The binder, a 115-residue nanobody, covered a mostly helical surface of the acyl carrier protein from Myxococcus xanthus, where a hydrophobic patch lay among acidic side chains. Every structure here was predicted, and every effect on binding was judged from a model's scoring of the interface rather than measured. Numbering is sequential along each chain.

Target sequence: MCDIVKLIVKDHSGADFESITPEARLIEDLGMDYLDHIEFVMDLEDTFVIEIPDEEAEKIITVGDACDYVIKNLPD

Starting nanobody: QVQLVESGGALVQPGGSLRLSCAASGFPVSRAVLRWYRQAPGKEREWVAGMAGRRGSTSYEDSVKGRFTISRDDARNTVYLQMNSLKPEDTAVYYCNVFRRREYWGQGTQVTVSS

Modelled complex:
């Protein structure tokens, strides 16, 4: 699951794939702006077919946070 | 309902090129994460290349960077792997992988690089 998330992170950040580690912060380290983060969250919802409420989206700071959320909320 | 049909595997000499195709049906490839894997005899299946569906950014395993290119044709709903400068260590069964909600795998196509 986290390998899927990392590919989506690259899609919205343009960062080198090797720099996309669980500890990397989406905005501060990987160069996403505010709109990139919103679109990233929407892409997670579409790709995994899950819902990410705004209050949960605000807690997705790092790549690891995104991975943890999708793993916890994947319907399978 | 989801089907992946791979083609293009062949025997080729070192330094040669091949293009693998993976025709998808059941949902648009532009809404999925697309990956190629390969498995050599006696080895674990390994990731080769990936493409996110939305903006189409690509990523590659180090040993294939600069030689392999993943791409897609949204109108034909098909994923490609262009393989250039092929080496004997590229010999493997190549598998198409598509993720949306769950994983889907193709049957694989054999690529053999030998003199």
């Amino acid at each position: 699951m986290c390998d899927i998330v990392k590919l989506i992170v690259k899609d919205h950040s343009g960062a080198d794939f090797e720099s996309i580690t669980p500890e990397a912060r989406l905005i501060e380290d990987l160069g996403m702006d505010y709109l990139d983060h919103i679109e990233f969250v929407m892409d997670l919802e579409d790709t995994f077919v899950i819902e990410i409420p705004d209050e949960e989206a605000e807690k997705i700071i790092t790549v690891g946070d995104a991975c943890d959320y999708v793993i916890k909320n994947l319907p399978d | 309902q989801v089907q992946l049909v791979e083609s293009g595997g062949a025997l080729v000499q070192p330094g040669g090129s091949l293009r693998l195709s993976c025709a998808a049906s059941g949902f648009p490839v532009s809404r999925a994460v697309l990956r190629w894997y390969r498995q050599a005899p006696g080895k674990e299946r390994e990731w080769v290349a990936g493409m996110a569906g939305r903006r189409g950014s690509t990523s590659y395993e180090d040993s294939v960077k600069g030689r392999f290119t993943i791409s897609r044709d949204d109108a034909r709903n098909t994923v490609y792997l262009q393989m250039n400068s092929l080496k004997p260590e590229d010999t493997a069964v190549y598998y198409c992988n598509v993720f949306r909600r769950r994983e889907y795998w193709g049957q694989g196509t054999q690529v053999t690089v030998s003199s």

In the starting model, binder Val33, Arg35 and Phe99 covered the patch around target Ile4, Leu7 and Phe48. CDR2 lay against target Asp11, and CDR3 against target Asp46 to Val49. Edits always refer to the binder, and each variant was made from and compared with the running best.

Arg54Ile/Arg55His was favored by the calculation. Arg54 had rested against target Asp43, whereas Ile54 packed on target His12 and made backbone hydrogen bonds to Asp11 and Asp43. His55 gave up a salt bridge to target Glu39 but added hydrogen bonds to Asp11. A closer fit may have outweighed the lost charge, and both edits were carried forward.

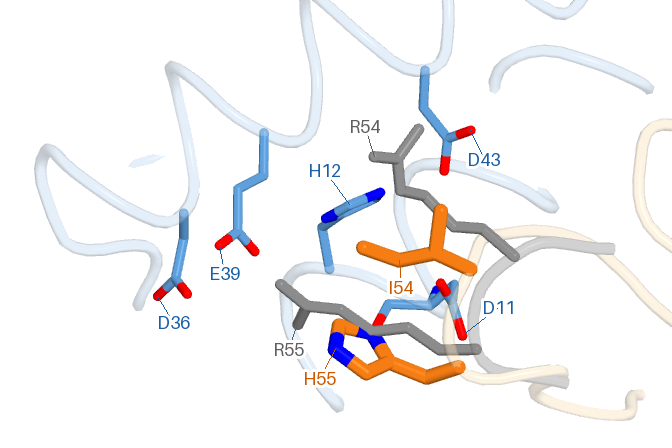
Arg54Ile/Arg55His near target Asp11, His12, Glu39 and Asp43, with old side chains gray, new ones orange and target residues blue. Only one of the repeated predictions is pictured each time, with dashes for its possible hydrogen bonds; the description keeps to bonds found in a majority of the models.

Ala52Gly/Gly53Pro was level with the running best by the score and was not kept. Binder Val33 took over the packing on target Leu7 from Ala52, while Pro53 only grazed the target. His55 lost two hydrogen bonds to target Asp11, so gains and losses may have cancelled.

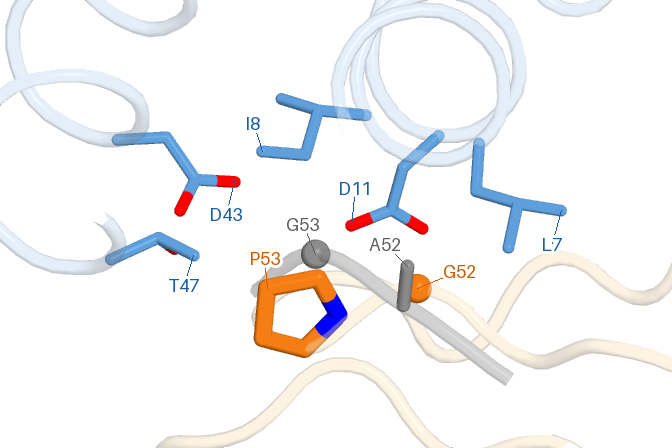
Ala52Gly/Gly53Pro beside target Leu7, Ile8, Asp11 and Asp43.

Ser57Arg was disfavored by the calculation. Arginine reached target Gly14 and the Asp11 backbone, but the serine's side-chain hydrogen bond to Asp11 disappeared. Binder His55 and Thr58 also lost hydrogen bonds, suggesting that this loop accommodated the longer residue poorly.

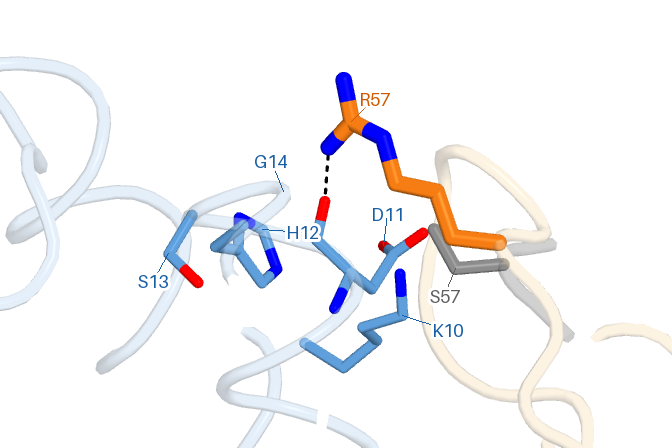
Ser57Arg with target Lys10, Asp11 and Gly14.

Gly53Pro/Arg101His was far inferior by the score. His101 preserved the arginine's backbone hydrogen bond to target Thr47 and its packing on Val49, and Pro53 again hardly touched the target. CDR2 lost contacts with target Leu7, Asp11 and His12, but these changes did not readily explain so large a drop.

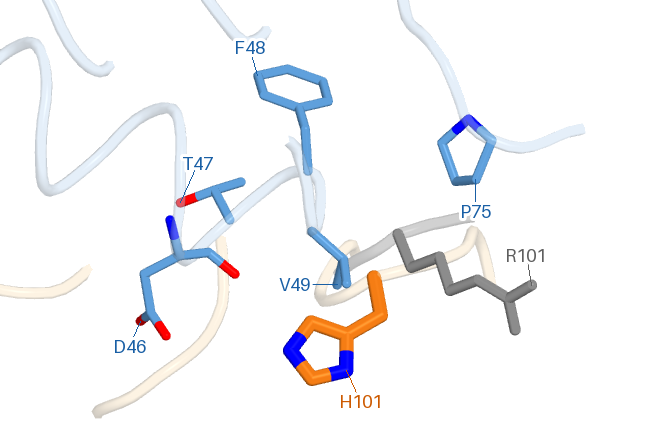
Arg101His next to target Asp46, Thr47 and Val49.

Ser57Arg/Arg101His was strongly disfavored by the calculation. The model could not place this variant reliably, leaving no new contacts to compare with those of Ser57 on target Asp11 or Arg101 on target Thr47 and Val49.

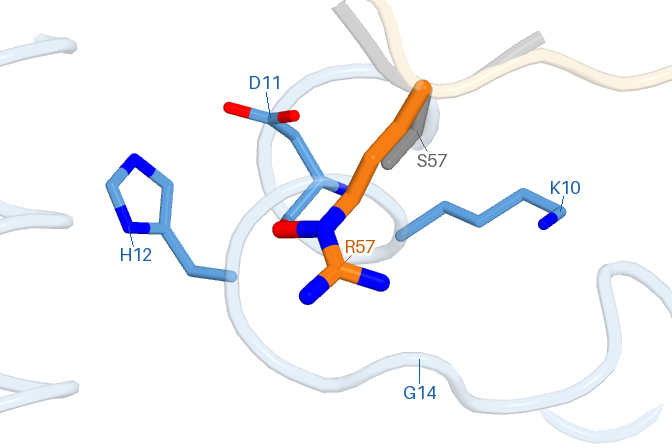
Ser57Arg near target Lys10, Asp11, His12 and Gly14.

Gly53Pro/Ile54Thr left the score essentially unchanged and was set aside. Thr54 still packed on target His12, and its side chain replaced the backbone hydrogen bond to Asp43, although binder His55 again lost bonds to Asp11. A polar, branched residue thus seemed tolerable at 54, at least beside proline.

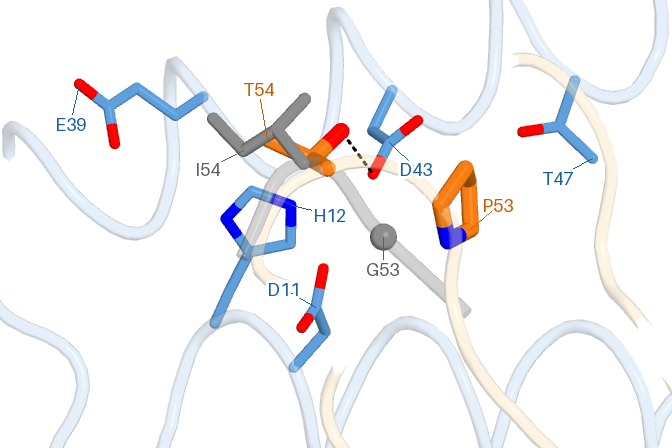
Gly53Pro/Ile54Thr among target Asp11, His12 and Asp43.

Ala52Gly/Ser57Arg was superior by the score and became the running best. Arg57 lay along target Lys10, Asp11 and Gly14 and bonded to the Asp11 backbone. Gly52 left target Leu7 to binder Val33, while Ile54 gained packing on target Asp43 and His55 on target His12, although some hydrogen bonds were lost. Since Ser57Arg alone had been disfavored, removing the alanine methyl probably let the loop settle in a way that suited arginine.

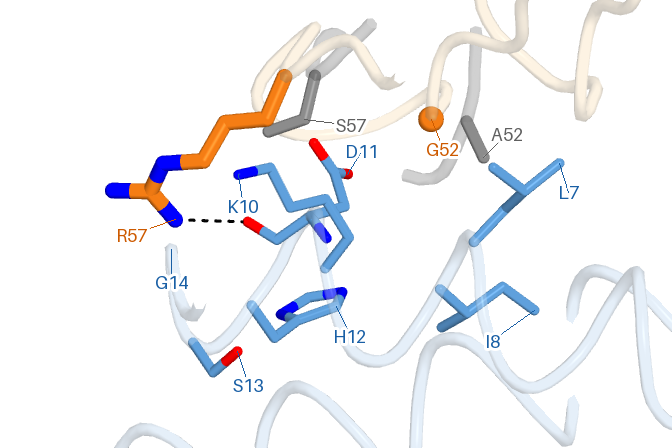
Ala52Gly/Ser57Arg against target Leu7, Lys10, Asp11 and Gly14.

His55Gly was heavily disfavored by the calculation. Glycine retained the backbone hydrogen bond to target Asp11 but had no ring to pack on Asp11 and His12. Binder Ile54 and Arg57 each lost a contact too, suggesting that the histidine braced its neighbors.

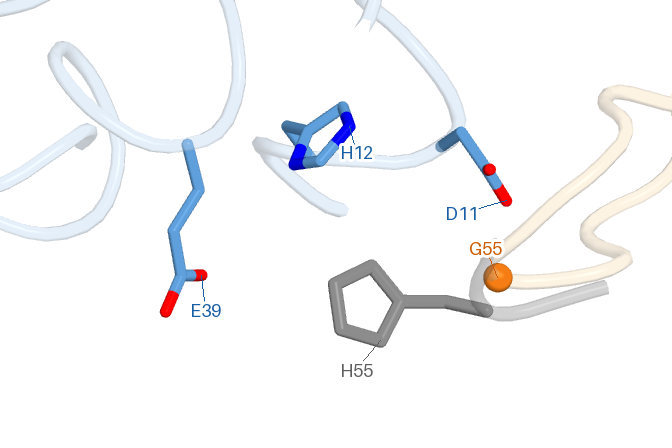
His55Gly with target Asp11, His12 and Glu39.

Thr58Trp/Arg100Tyr proved much inferior by the score. Like threonine, Trp58 scarcely reached target Lys10. Neutral Tyr100 lost the arginine's salt bridge and hydrogen bond to target Asp46, although binder Arg101 picked up a salt bridge there. The loss at 100 was a plausible cause, but neither edit was tested alone.

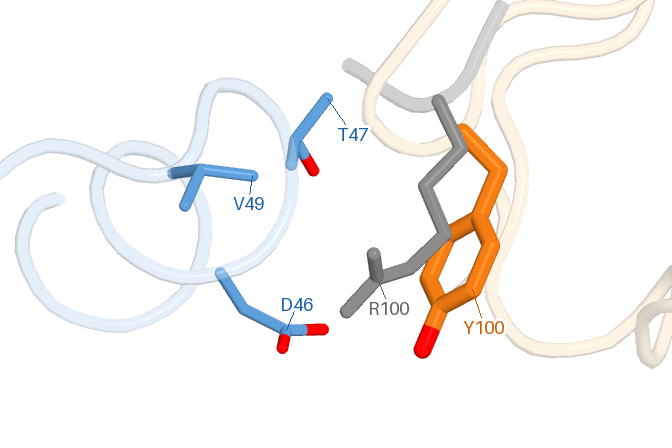
Arg100Tyr beside target Asp46, Thr47 and Val49.

For His55Gly/Arg100Lys, the score was again far inferior. Lys100 kept both interactions with target Asp46 and added packing on Thr47, while Gly55 again lacked the packing on target Asp11 and His12. His55Gly alone had caused a large drop, so the lysine could not be judged.

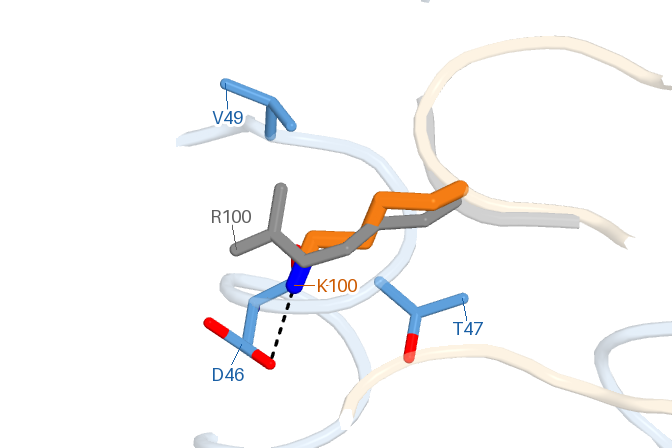
Arg100Lys near target Asp46, Thr47 and Val49.

The calculation disfavored Arg57Lys. Lysine still packed on target Lys10 and Asp11, but it lost Gly14 and bonded to the backbone of Ser13 instead of Asp11. Binder Ile54 also came off target Asp43. With the charge unchanged, arginine's broad guanidinium group probably fitted this helix end better.

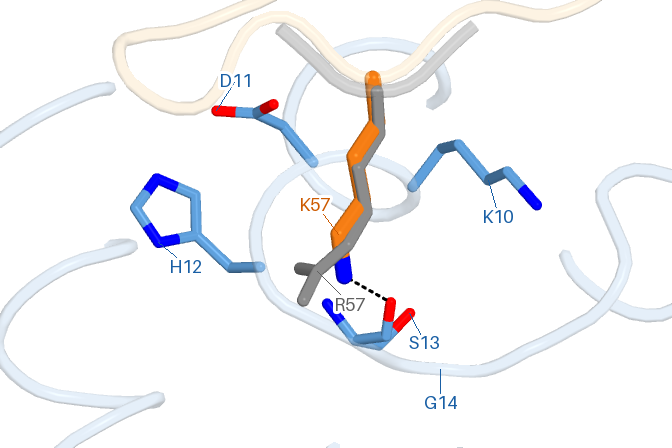
Arg57Lys along target Lys10, Asp11, Ser13 and Gly14.

Val33Tyr/Arg101Glu was far inferior by the score, and the model found no trustworthy arrangement for it. Tyrosine may have been too bulky for the valine's place on target Ile4, Leu7 and Ile8, and glutamate may have been repelled near target Asp46. The two effects could not be separated.

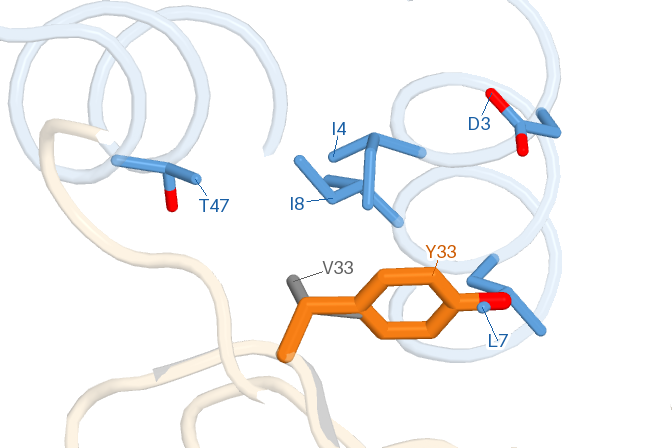
Val33Tyr, laid onto the earlier design's pose, with target Ile4, Leu7 and Ile8.

Arg101His was favored by the calculation and was carried forward. Histidine kept the contacts with target Thr47 and Val49 and took over the hydrogen bond to the Asp46 backbone from binder Arg100, which retained its salt bridge. Its earlier large losses had both come with Ala52, and the unplaceable Ser57Arg/Arg101His variant differed from this one only there. The benefit therefore seemed to depend on CDR2, in a way the contacts did not explain.

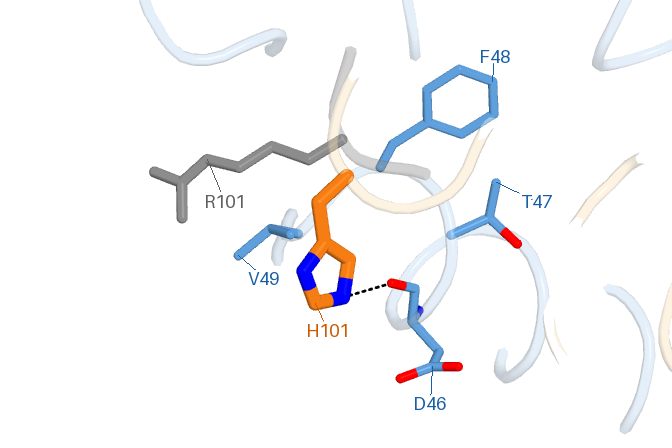
Arg101His against target Asp46, Thr47, Phe48 and Val49.

Leu34Ser/Ile54Thr was strongly disfavored by the calculation. Residue 54 left target Asp11, His12 and Asp43 for a faint contact with target Asp54 and Glu58, indicating a different placement. Neither residue at 34 touched the target steadily, but this position usually faces a nanobody's core. As Thr54 had been tolerated earlier, serine may have unsettled the fold, though that was not isolated.

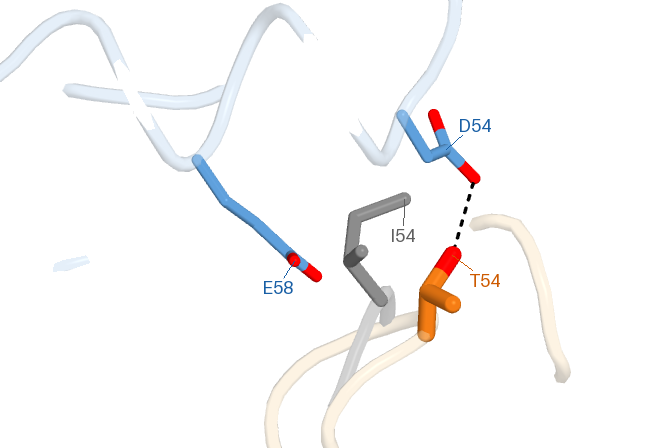
Ile54Thr near target Asp54 and Glu58, with the old binder laid onto the new pose.

Ser59Gly was much inferior by the score and yielded no reliable complex. Ser59 had packed on target Phe17, and glycine would remove that contact and could loosen the binder's strand.

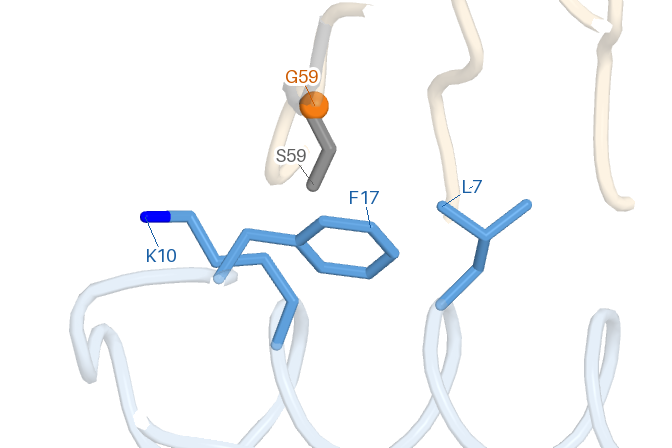
Ser59Gly, laid onto the earlier design's pose, beside target Leu7, Lys10 and Phe17.

With Ser59Ile, the score was likewise far inferior and the placement uncertain. Although hydrophobic, the branched side chain may have crowded target Phe17. Together, the two substitutions suggested a need for something small and polar here.

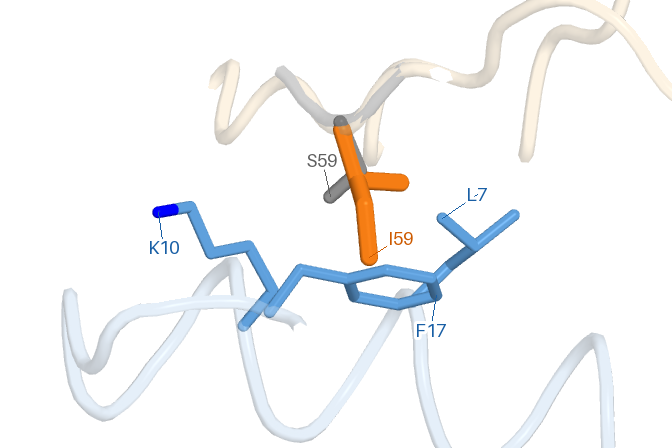
Ser59Ile, laid onto the earlier design's pose, facing target Leu7, Lys10 and Phe17.

His55Arg/Arg57Ser, which restored two starting residues, was sharply disfavored by the calculation. Arg55 kept its packing and formed salt bridges with target Asp36 and Glu39. Ser57 regained a side-chain hydrogen bond to target Asp11 but lost Gly14 and the bond to the Asp11 backbone. The added salt bridges evidently did not compensate, although the responsible edit remained unknown.

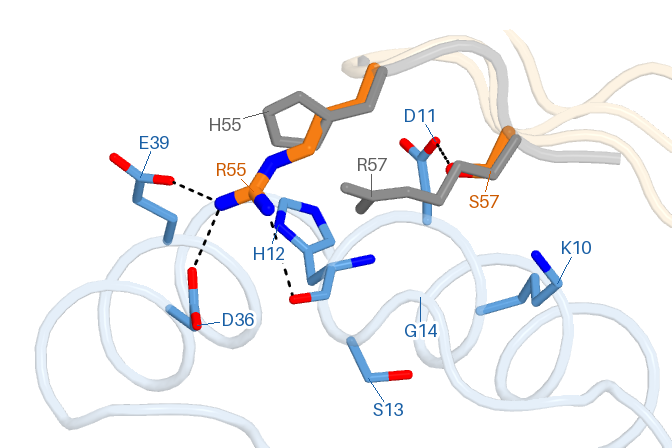
His55Arg/Arg57Ser with target Asp11, Gly14, Asp36 and Glu39.

The best design overall was Ala52Gly/Arg54Ile/Arg55His/Ser57Arg/Arg101His. It was far superior to the start by the score, and its interface was predicted with confidence.

Final nanobody: QVQLVESGGALVQPGGSLRLSCAASGFPVSRAVLRWYRQAPGKEREWVAGMGGIHGRTSYEDSVKGRFTISRDDARNTVYLQMNSLKPEDTAVYYCNVFRHREYWGQGTQVTVSS

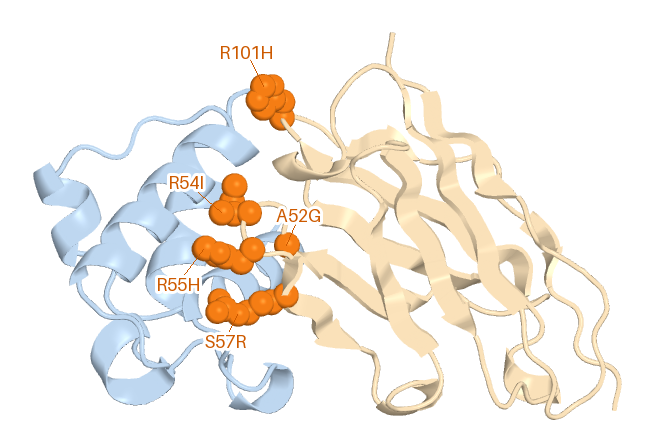
The final complex, with the target pale blue, the binder pale orange and side chains that differ from the start as orange spheres.

The predictions favored a CDR2 fitted closely around target Asp11, held by backbone hydrogen bonds from binder residues 54 to 57. That loop did best with glycine at 52, a branched residue at 54, histidine at 55 packing on target His12, and arginine at 57, provided Gly52 accompanied it. In CDR3, the favored design kept a positive charge at 100 for target Asp46 and, given that CDR2, histidine at 101 against target Thr47 and Val49. Binder Val33, Arg35 and Phe99 covered the hydrophobic patch, while Trp47 and the small Ser59 met target Phe17. The calculations argued against glycine at 55, lysine at 57 and either glycine or isoleucine at 59. Less certainly, from paired edits, they argued against bulk at 33, serine at 34, tyrosine at 100 and an acid at 101. Despite the target's acidity, they appeared to reward close fit more than additional salt bridges.